The target is a RidA family protein from Flavobacterium. The site is its N-terminal stretch, a strand with a loop at either end, together with part of a nearby helix.

Target sequence: MIIFTQTVVVKTGNFKTLYISGQIGDGVDLEAQTITTFQNLKKQLSNCNATFKDVVKMNTYVVNFNPEIDLPIFRKVRKEFLGNENYAASTLVGVESLGRKEWLIEIEAIAVVE

The starting design is a 66-residue minibinder: MPSIRKSKFPDIDVEIELIFDDGTEITDMKPYKKDGEHYLRAELNGKYTLIYRLDDFNILHLLSAN

Here is the predicted structure of the unmutated complex.
Amino acid sequence: MIIFTQTVVVKTGNFKTLYISGQIGDGVDLEAQTITTFQNLKKQLSNCNATFKDVVKMNTYVVNFNPEIDLPIFRKVRKEFLGNENYAASTLVGVESLGRKEWLIEIEAIAVVE
Amino acid sequence: MPSIRKSKFPDIDVEIELIFDDGTEITDMKPYKKDGEHYLRAELNGKYTLIYRLDDFNILHLLSAN
């Protein structure tokens, strides 16, 4: 089994680029897992002295994504963590499954910190 | 507690930091050049080796993990 890096940081000059592995969160449903996933992403960012304002790209993967039901849930939670400012280029896509059957959402991010 | 390790490339102004917070320990981390390309070798838990290549846009590409 290959152990993967939680975050890779590339520092050049006065700024650094953070490549943050996909985050997973515990929870009984999509909303709970989305909240804990964003909390874990916040922790990874803070380990690098970064915040969500530094995120330039997000990729979100939702198991069996139903836009009518799931997108409002995701947008509500994202707003709680990112506010109304959305600087990141963003992709959200449905997938059949993630690394474990109970996982409903995974979010990876790239951030740039000066 | 995360395992964090930094390695600076000697010929260019690039520093790589690898972060693991799953109990993995970074036991060695060395940059090197081969055929004009920049590479980074990291050793995990004293036995697993990661090889990366740093491209001209300062993106790190994982080539192998053994």

The binder's second strand pairs with the target's strand through backbone hydrogen bonds, from binder Glu15, Glu17 and Ile19 to target Lys11, Val9, Thr7 and Gln6. All structures here are predicted, and every effect on binding is a computational judgment of the modelled interface, not a measurement. Edits always refer to the binder, and each variant is made from the running best and compared with it.

Is Leu18Lys/Thr24Ser/Ala65Leu predicted to be beneficial, detrimental or neutral? Strongly detrimental. The model cannot place this variant reliably, so its new contacts are unknown. In the starting design, Leu18 on the pairing strand rests against target Thr5 and Val8, loop residue Thr24 meets target Ile3, and Ala65 has no stable contact. A charged lysine plausibly suits the nonpolar Val8 poorly, though it is not tested alone.

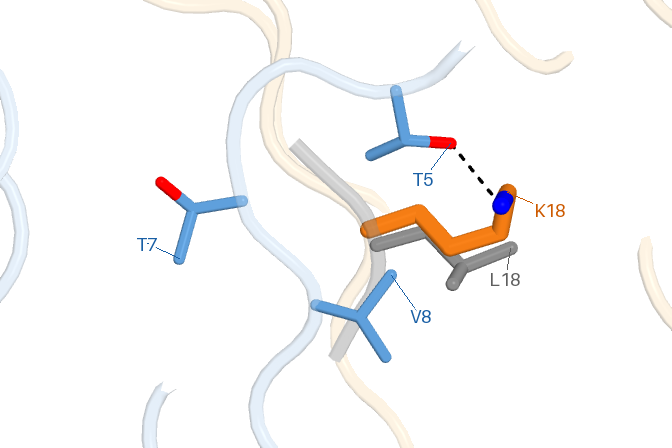
Leu18Lys near target Thr5, Thr7 and Val8, with the old side chain gray, the new one orange and target residues blue. Throughout, dashed lines are the polar contacts of just the one model drawn; a bond that most other predictions lack is treated as absent in the text.

What happens to predicted affinity when Asp22Glu/Leu50Gln is introduced? It rises sharply, and this variant becomes the running best. Leu50, on the fifth strand, only grazes target Thr5, whereas Gln50 hydrogen-bonds to the backbone of target Ile3. Binder Leu44 also comes to rest against Ile3, while loop position 22 gives up its faint touch on target Ile3 and Phe4. The glutamine amide may help anchor the target's N-terminal loop, although the edits share the credit.

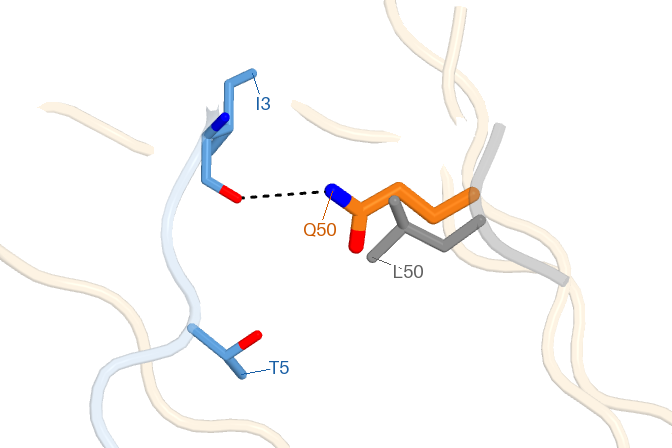
Leu50Gln beside target Ile3 and Thr5.

Can Pro2Ala/Glu17Asp/Phe20Leu be regarded as beneficial in the model? No, it is highly detrimental, and no dependable complex emerges. In the running best, Pro2 brushes target Asn47, Glu17 pairs with and lies against target Val9, and Phe20 covers target Ile3, Phe4 and Thr5. Each replacement is smaller, so lost packing is a reasonable guess, especially where the aromatic ring sat.

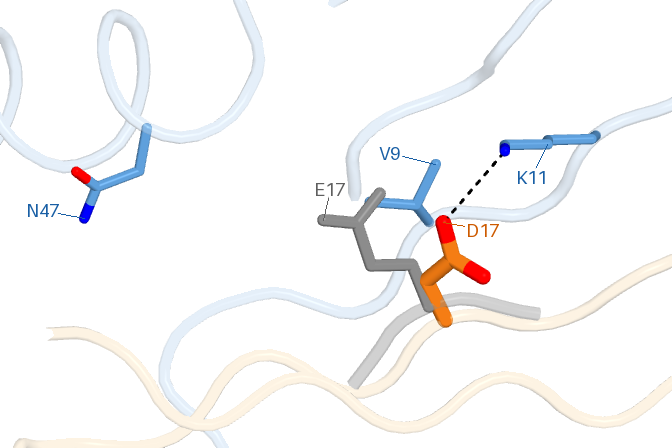
Glu17Asp with target Val9, Lys11 and Asn47.

Would Glu17Arg/Ile19Val/Tyr48Asn be considered an affinity-maturing change? No, it erodes predicted affinity severely. The strand pairing survives, and Val19 keeps isoleucine's contacts. However, Arg17 puts a positive charge near target Lys16, and Asn48 on the fifth strand hardly reaches target Ile3, which tyrosine lay against. Repulsion and lost packing may outweigh the contacts gained by binder Pro2, Asp21 and Ala65 with target Asn47, Gln44 and Ile2, respectively.

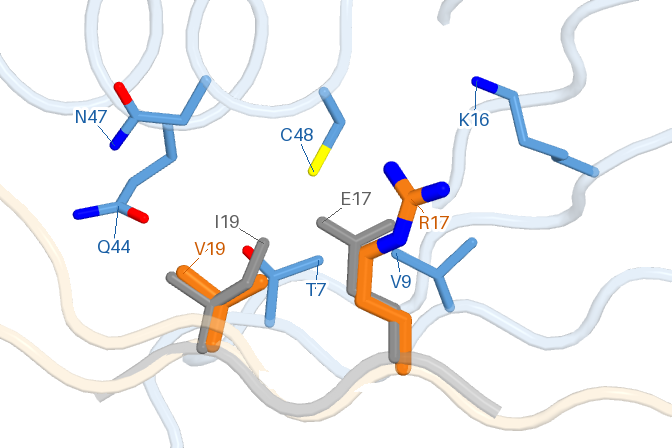
Ile19Val and Glu17Arg with target Thr7, Val9, Lys16 and nearby helix residues.

Would Lys8Glu/Thr24Ile/Glu37Lys bind any differently from the running best? Yes, it is predicted to bind more weakly. Ile24 sits against target Ile3 just as threonine does, and the charge reversals on the first and fourth strands make no lasting contact with the target before or after. The contacts do not explain this loss.

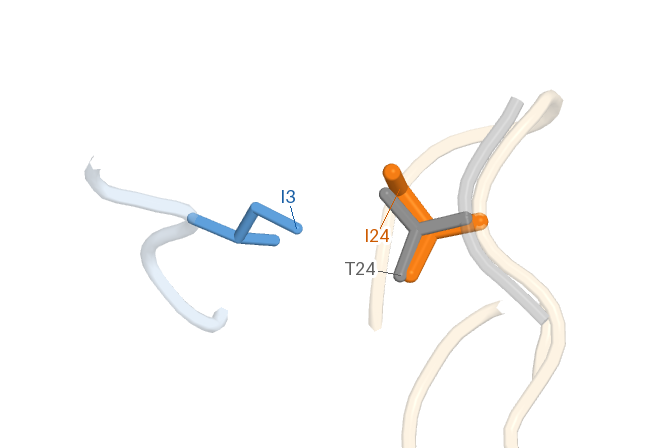
Thr24Ile next to target Ile3.

How does computed binding shift, if at all, with Glu15Lys/Glu17His/Ile19Met? It shifts far downward, and the binder's position becomes uncertain. These residues supply the backbone hydrogen bonds to the target's strand. Such bonds need no particular side chain, but Lys15 brings a positive charge opposite target Lys11, and methionine lacks the beta branching that favors a strand. Either could unsettle the pairing.

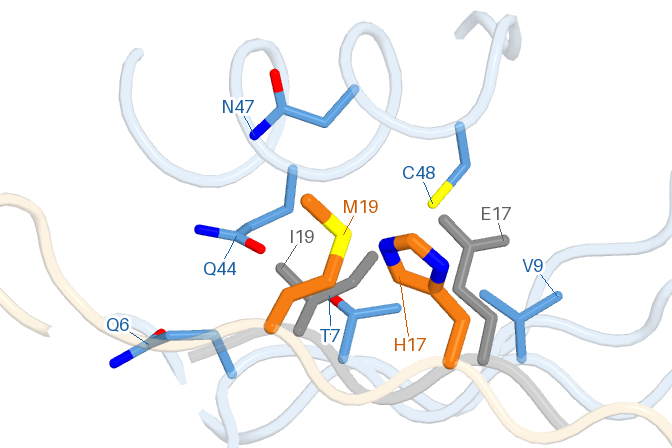
Ile19Met and Glu17His with target Gln6, Thr7, Val9 and nearby helix residues.

Which label fits the prediction for Val14Gln/Asp21Val/Asn58Tyr: beneficial, detrimental or neutral? Detrimental, by a wide margin, with no trustworthy placement on the target. In the running best, loop residue Val14 and sixth-strand Asn58 both lean on target Thr12, while Asp21 hydrogen-bonds to target Gln6. Larger side chains may crowd Thr12, and valine has no polar group to offer Gln6, so both ends of the pairing could suffer.

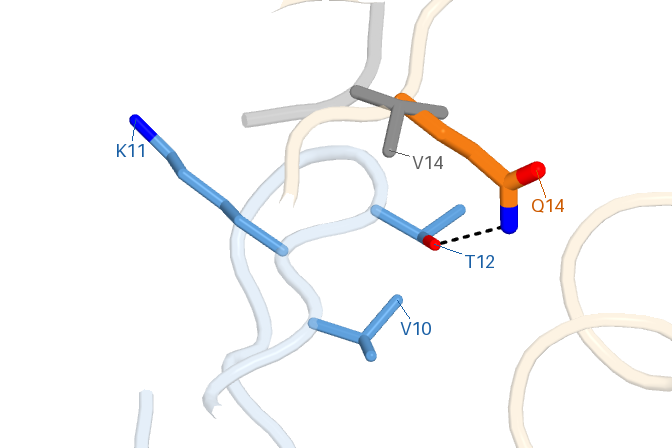
Val14Gln near target Val10, Lys11 and Thr12.

What does Val14Glu/Tyr48Phe/Tyr52Gln do to predicted affinity? Affinity falls steeply, and the model settles on no convincing arrangement. Beforehand, Val14 contacts target Thr12, Tyr48 contacts target Ile3, and Tyr52 skims target Thr5. Both variants with a longer, polar residue at 14 fare badly, hinting that a compact nonpolar one suits Thr12, but the removal of the tyrosines could matter too.

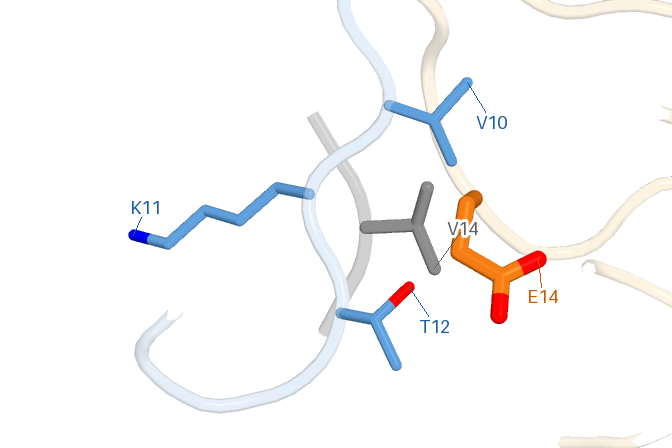
Val14Glu near target Val10, Lys11 and Thr12.

Can Ile16Arg/Leu44Phe be expected to benefit engagement of the target? No, it is very detrimental in the prediction, leaving no credible complex to inspect. Ile16 on the pairing strand normally nestles against target Val10, and fourth-strand Leu44 against target Ile3. Arginine puts a charge into the first of these hydrophobic contacts, and phenylalanine may be too bulky for the second.

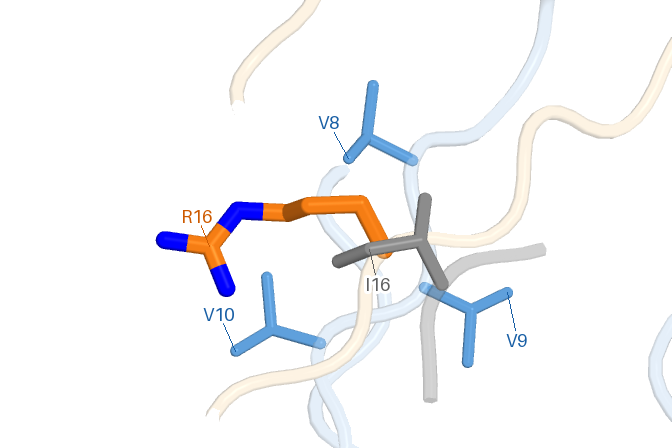
Ile16Arg beside target Val8, Val9 and Val10.

Would Phe20Leu/Tyr48Phe/Ala65Val count as affinity-maturing? No, computed affinity erodes greatly. Leu20 only skims target residues Ile3 through Gln6, where phenylalanine made solid contact with Ile3, Phe4 and Thr5. Binder Gln50 also loses its hydrogen bond to the Ile3 backbone. Phe48 still meets Ile3 and position 65 remains out of contact, so the smaller residue at 20 is the likeliest cause, though it is not isolated.

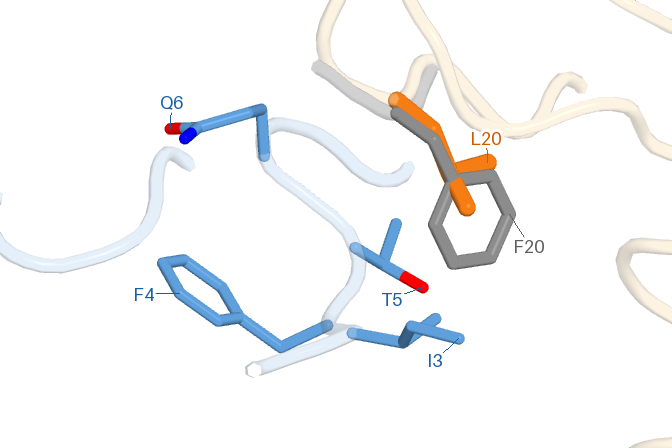
Phe20Leu against target Ile3, Phe4, Thr5 and Gln6.

Would Ile19Val/Thr24Val/Gly46Lys leave the binder binding any differently? Yes, more strongly according to the model, and it becomes the running best. Val19 retains the backbone bonds to target Gln6 and Thr7 and the packing on Thr7. Val24 still meets target Ile3, and loop position 46 stays out of contact. Replacing threonine's hydroxyl with a methyl may suit Ile3 without adding isoleucine's bulk, but the unchanged contacts leave the cause open.

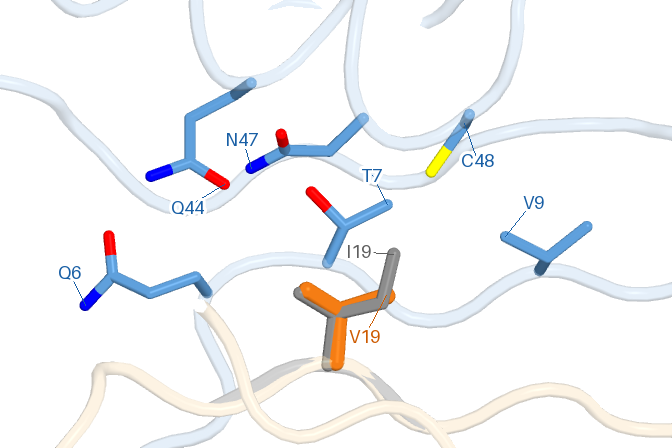
Ile19Val with target Gln6, Thr7, Val9 and nearby helix residues.

Does predicted binding shift with Asp21Arg/Leu44Met/Leu60Glu, and which way? It shifts downward. Arg21 loses aspartate's hydrogen bond to target Gln6, Met44 scarcely reaches target Ile3, and Glu60 on the sixth strand abandons leucine's hydrophobic contact with target Val8. Binder Asp13 and Asn58 also let go of target Gly13 and Thr12. Binder Tyr52 gains a hydrogen bond to target Thr5 and packs against Thr5 and Val8, apparently too little to compensate.

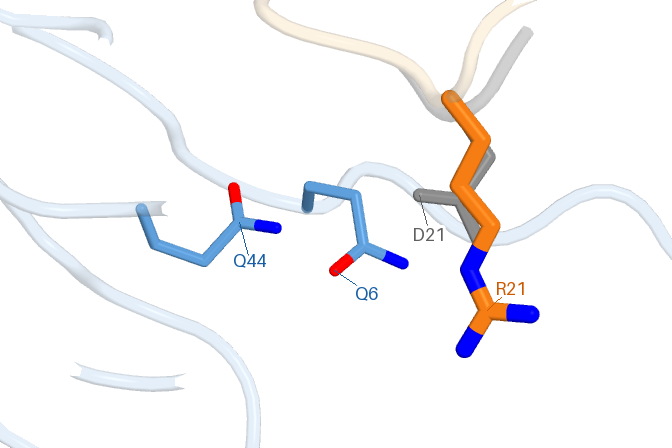
Asp21Arg near target Gln6 and Gln44.

Does the model rate Pro2Ile/Arg5Lys/Val19Ile beneficial, detrimental or neutral? Markedly detrimental. Ile2 rests on target Asn47 as proline does, position 5 on the first strand has no stable contact either way, and Ile19 keeps valine's hold on target Gln6 and Thr7. The contacts offer no explanation for so large a drop.

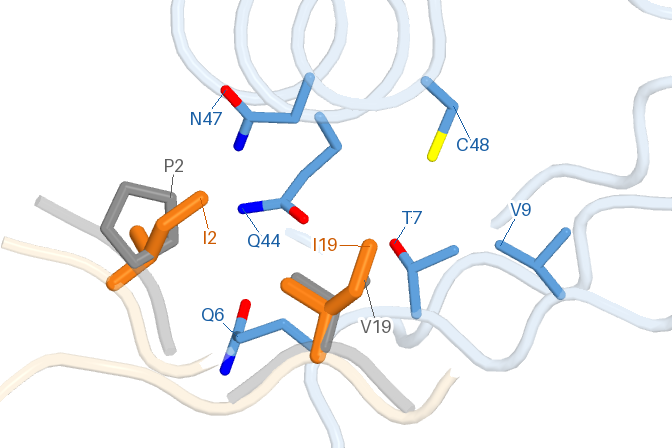
Val19Ile and Pro2Ile with target Gln6, Thr7, Asn47 and their neighbors.

What happens to modelled affinity with Asp11Glu/Val19Ile/Gln50Trp? It falls. Trp50 lies against target Ile3 but gives up glutamine's hydrogen bond to that residue's backbone, suggesting that bulk is a poor substitute for this polar link. Loop position 11 stays out of contact, and position 19 keeps its contacts. Both variants that restore Ile19 do worse, so that edit may contribute as well.

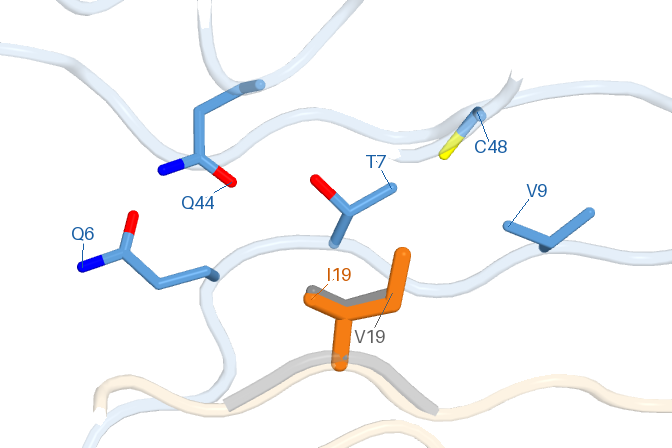
Val19Ile with target Gln6, Thr7, Val9, Gln44 and Cys48.

Can Glu17Tyr/Phe20Ser/Asp21Leu be called beneficial for predicted engagement? No, it is heavily detrimental. Tyr17 keeps the pairing with target Val9 and also reaches target Lys11. Leu21 trades the hydrogen bond to target Gln6 for packing on Phe4 and Gln6, and binder Glu22 gains a salt bridge to target Lys43. Ser20, however, only grazes target Thr5 and Gln6. The added contacts seem unable to replace the ring's coverage of the N-terminal loop.

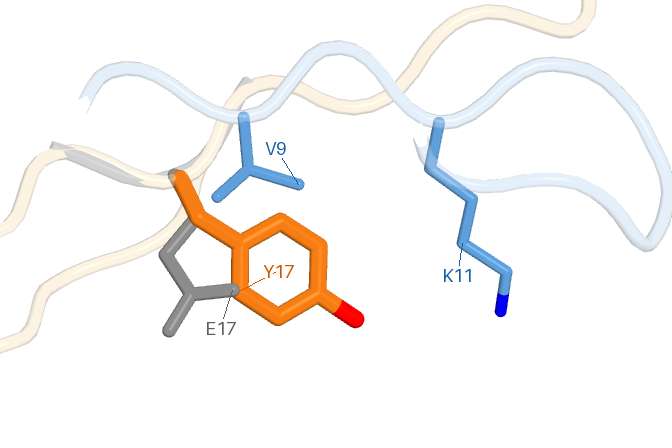
Glu17Tyr beside target Val9 and Lys11.

Would Thr27Asn/Ala42Val/Leu63Ile be considered affinity-maturing? Yes, it matures predicted affinity and becomes the running best. These positions lie on the third, fourth and sixth strands, and none has a stable target contact before or after, so the contacts do not account for the gain. Beta-branched valine and isoleucine favor strands and might steady the binder's own sheet, but that is conjecture.

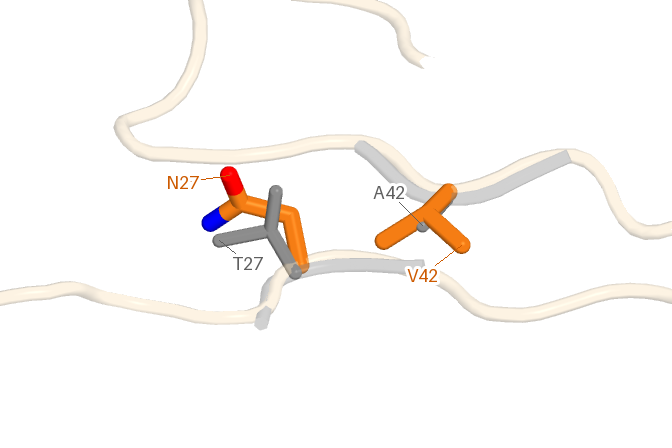
Thr27Asn and Ala42Val, with no target residue close enough to be drawn.

Would Met1Gly/Lys34Glu/Glu37Lys bind any differently from the running best? No, essentially no differently in the model, so these edits are not carried forward. Neither the binder's N-terminal residue nor the reversed charges on its third and fourth strands hold any lasting contact with the target, before or after, which fits the flat result.

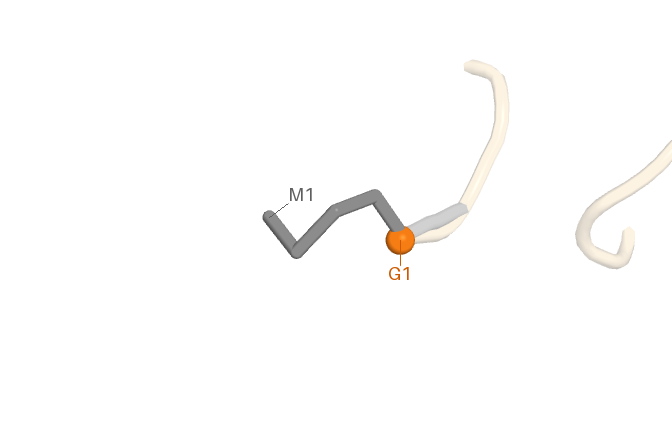
Met1Gly, with no target residue near enough to be shown.

The best design overall carries Ile19Val/Asp22Glu/Thr24Val/Thr27Asn/Ala42Val/Gly46Lys/Leu50Gln/Leu63Ile. It is predicted to bind far better than the starting design, with a confidently modelled interface.

Final sequence: MPSIRKSKFPDIDVEIELVFDEGVEINDMKPYKKDGEHYLRVELNKKYTQIYRLDDFNILHLISAN

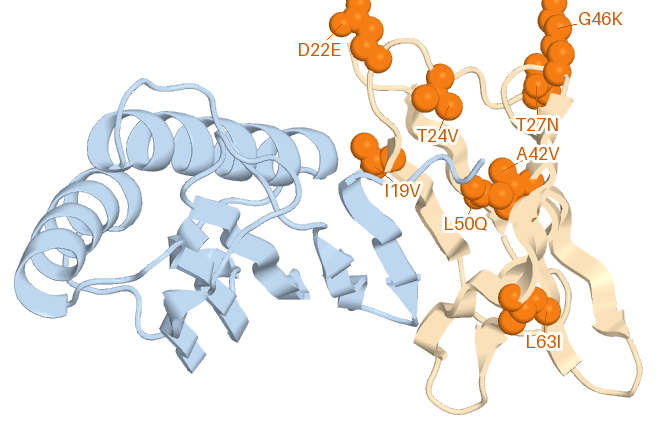
The whole final complex, with the target pale blue, the binder pale orange and the side chains that differ from the start as orange spheres.

What does this target want from a binder? The predictions favor a strand that pairs with the target's through binder positions 15, 17 and 19, with glutamates at 15 and 17 and valine at 19. Around it, they favor nonpolar Val14 against target Thr12, Ile16 against target Val10, and Leu18 and Leu60 against target Val8. At the target's N-terminal loop, they favor an aromatic ring at binder position 20, with Val24, Leu44 and Tyr48 gathered around target Ile3. The preferred polar links run from binder Gln50 to the Ile3 backbone, from Asp21 to target Gln6, and from Asp13 to the backbone of target Gly13.

The predictions argue against shrinking Phe20, putting charges into the hydrophobic contacts, placing positive residues near target Lys11 and Lys16, and trading the hydrogen bonds at 21 and 50 for bulk. Since every variant combines several edits, each preference is an inference from groups of changes.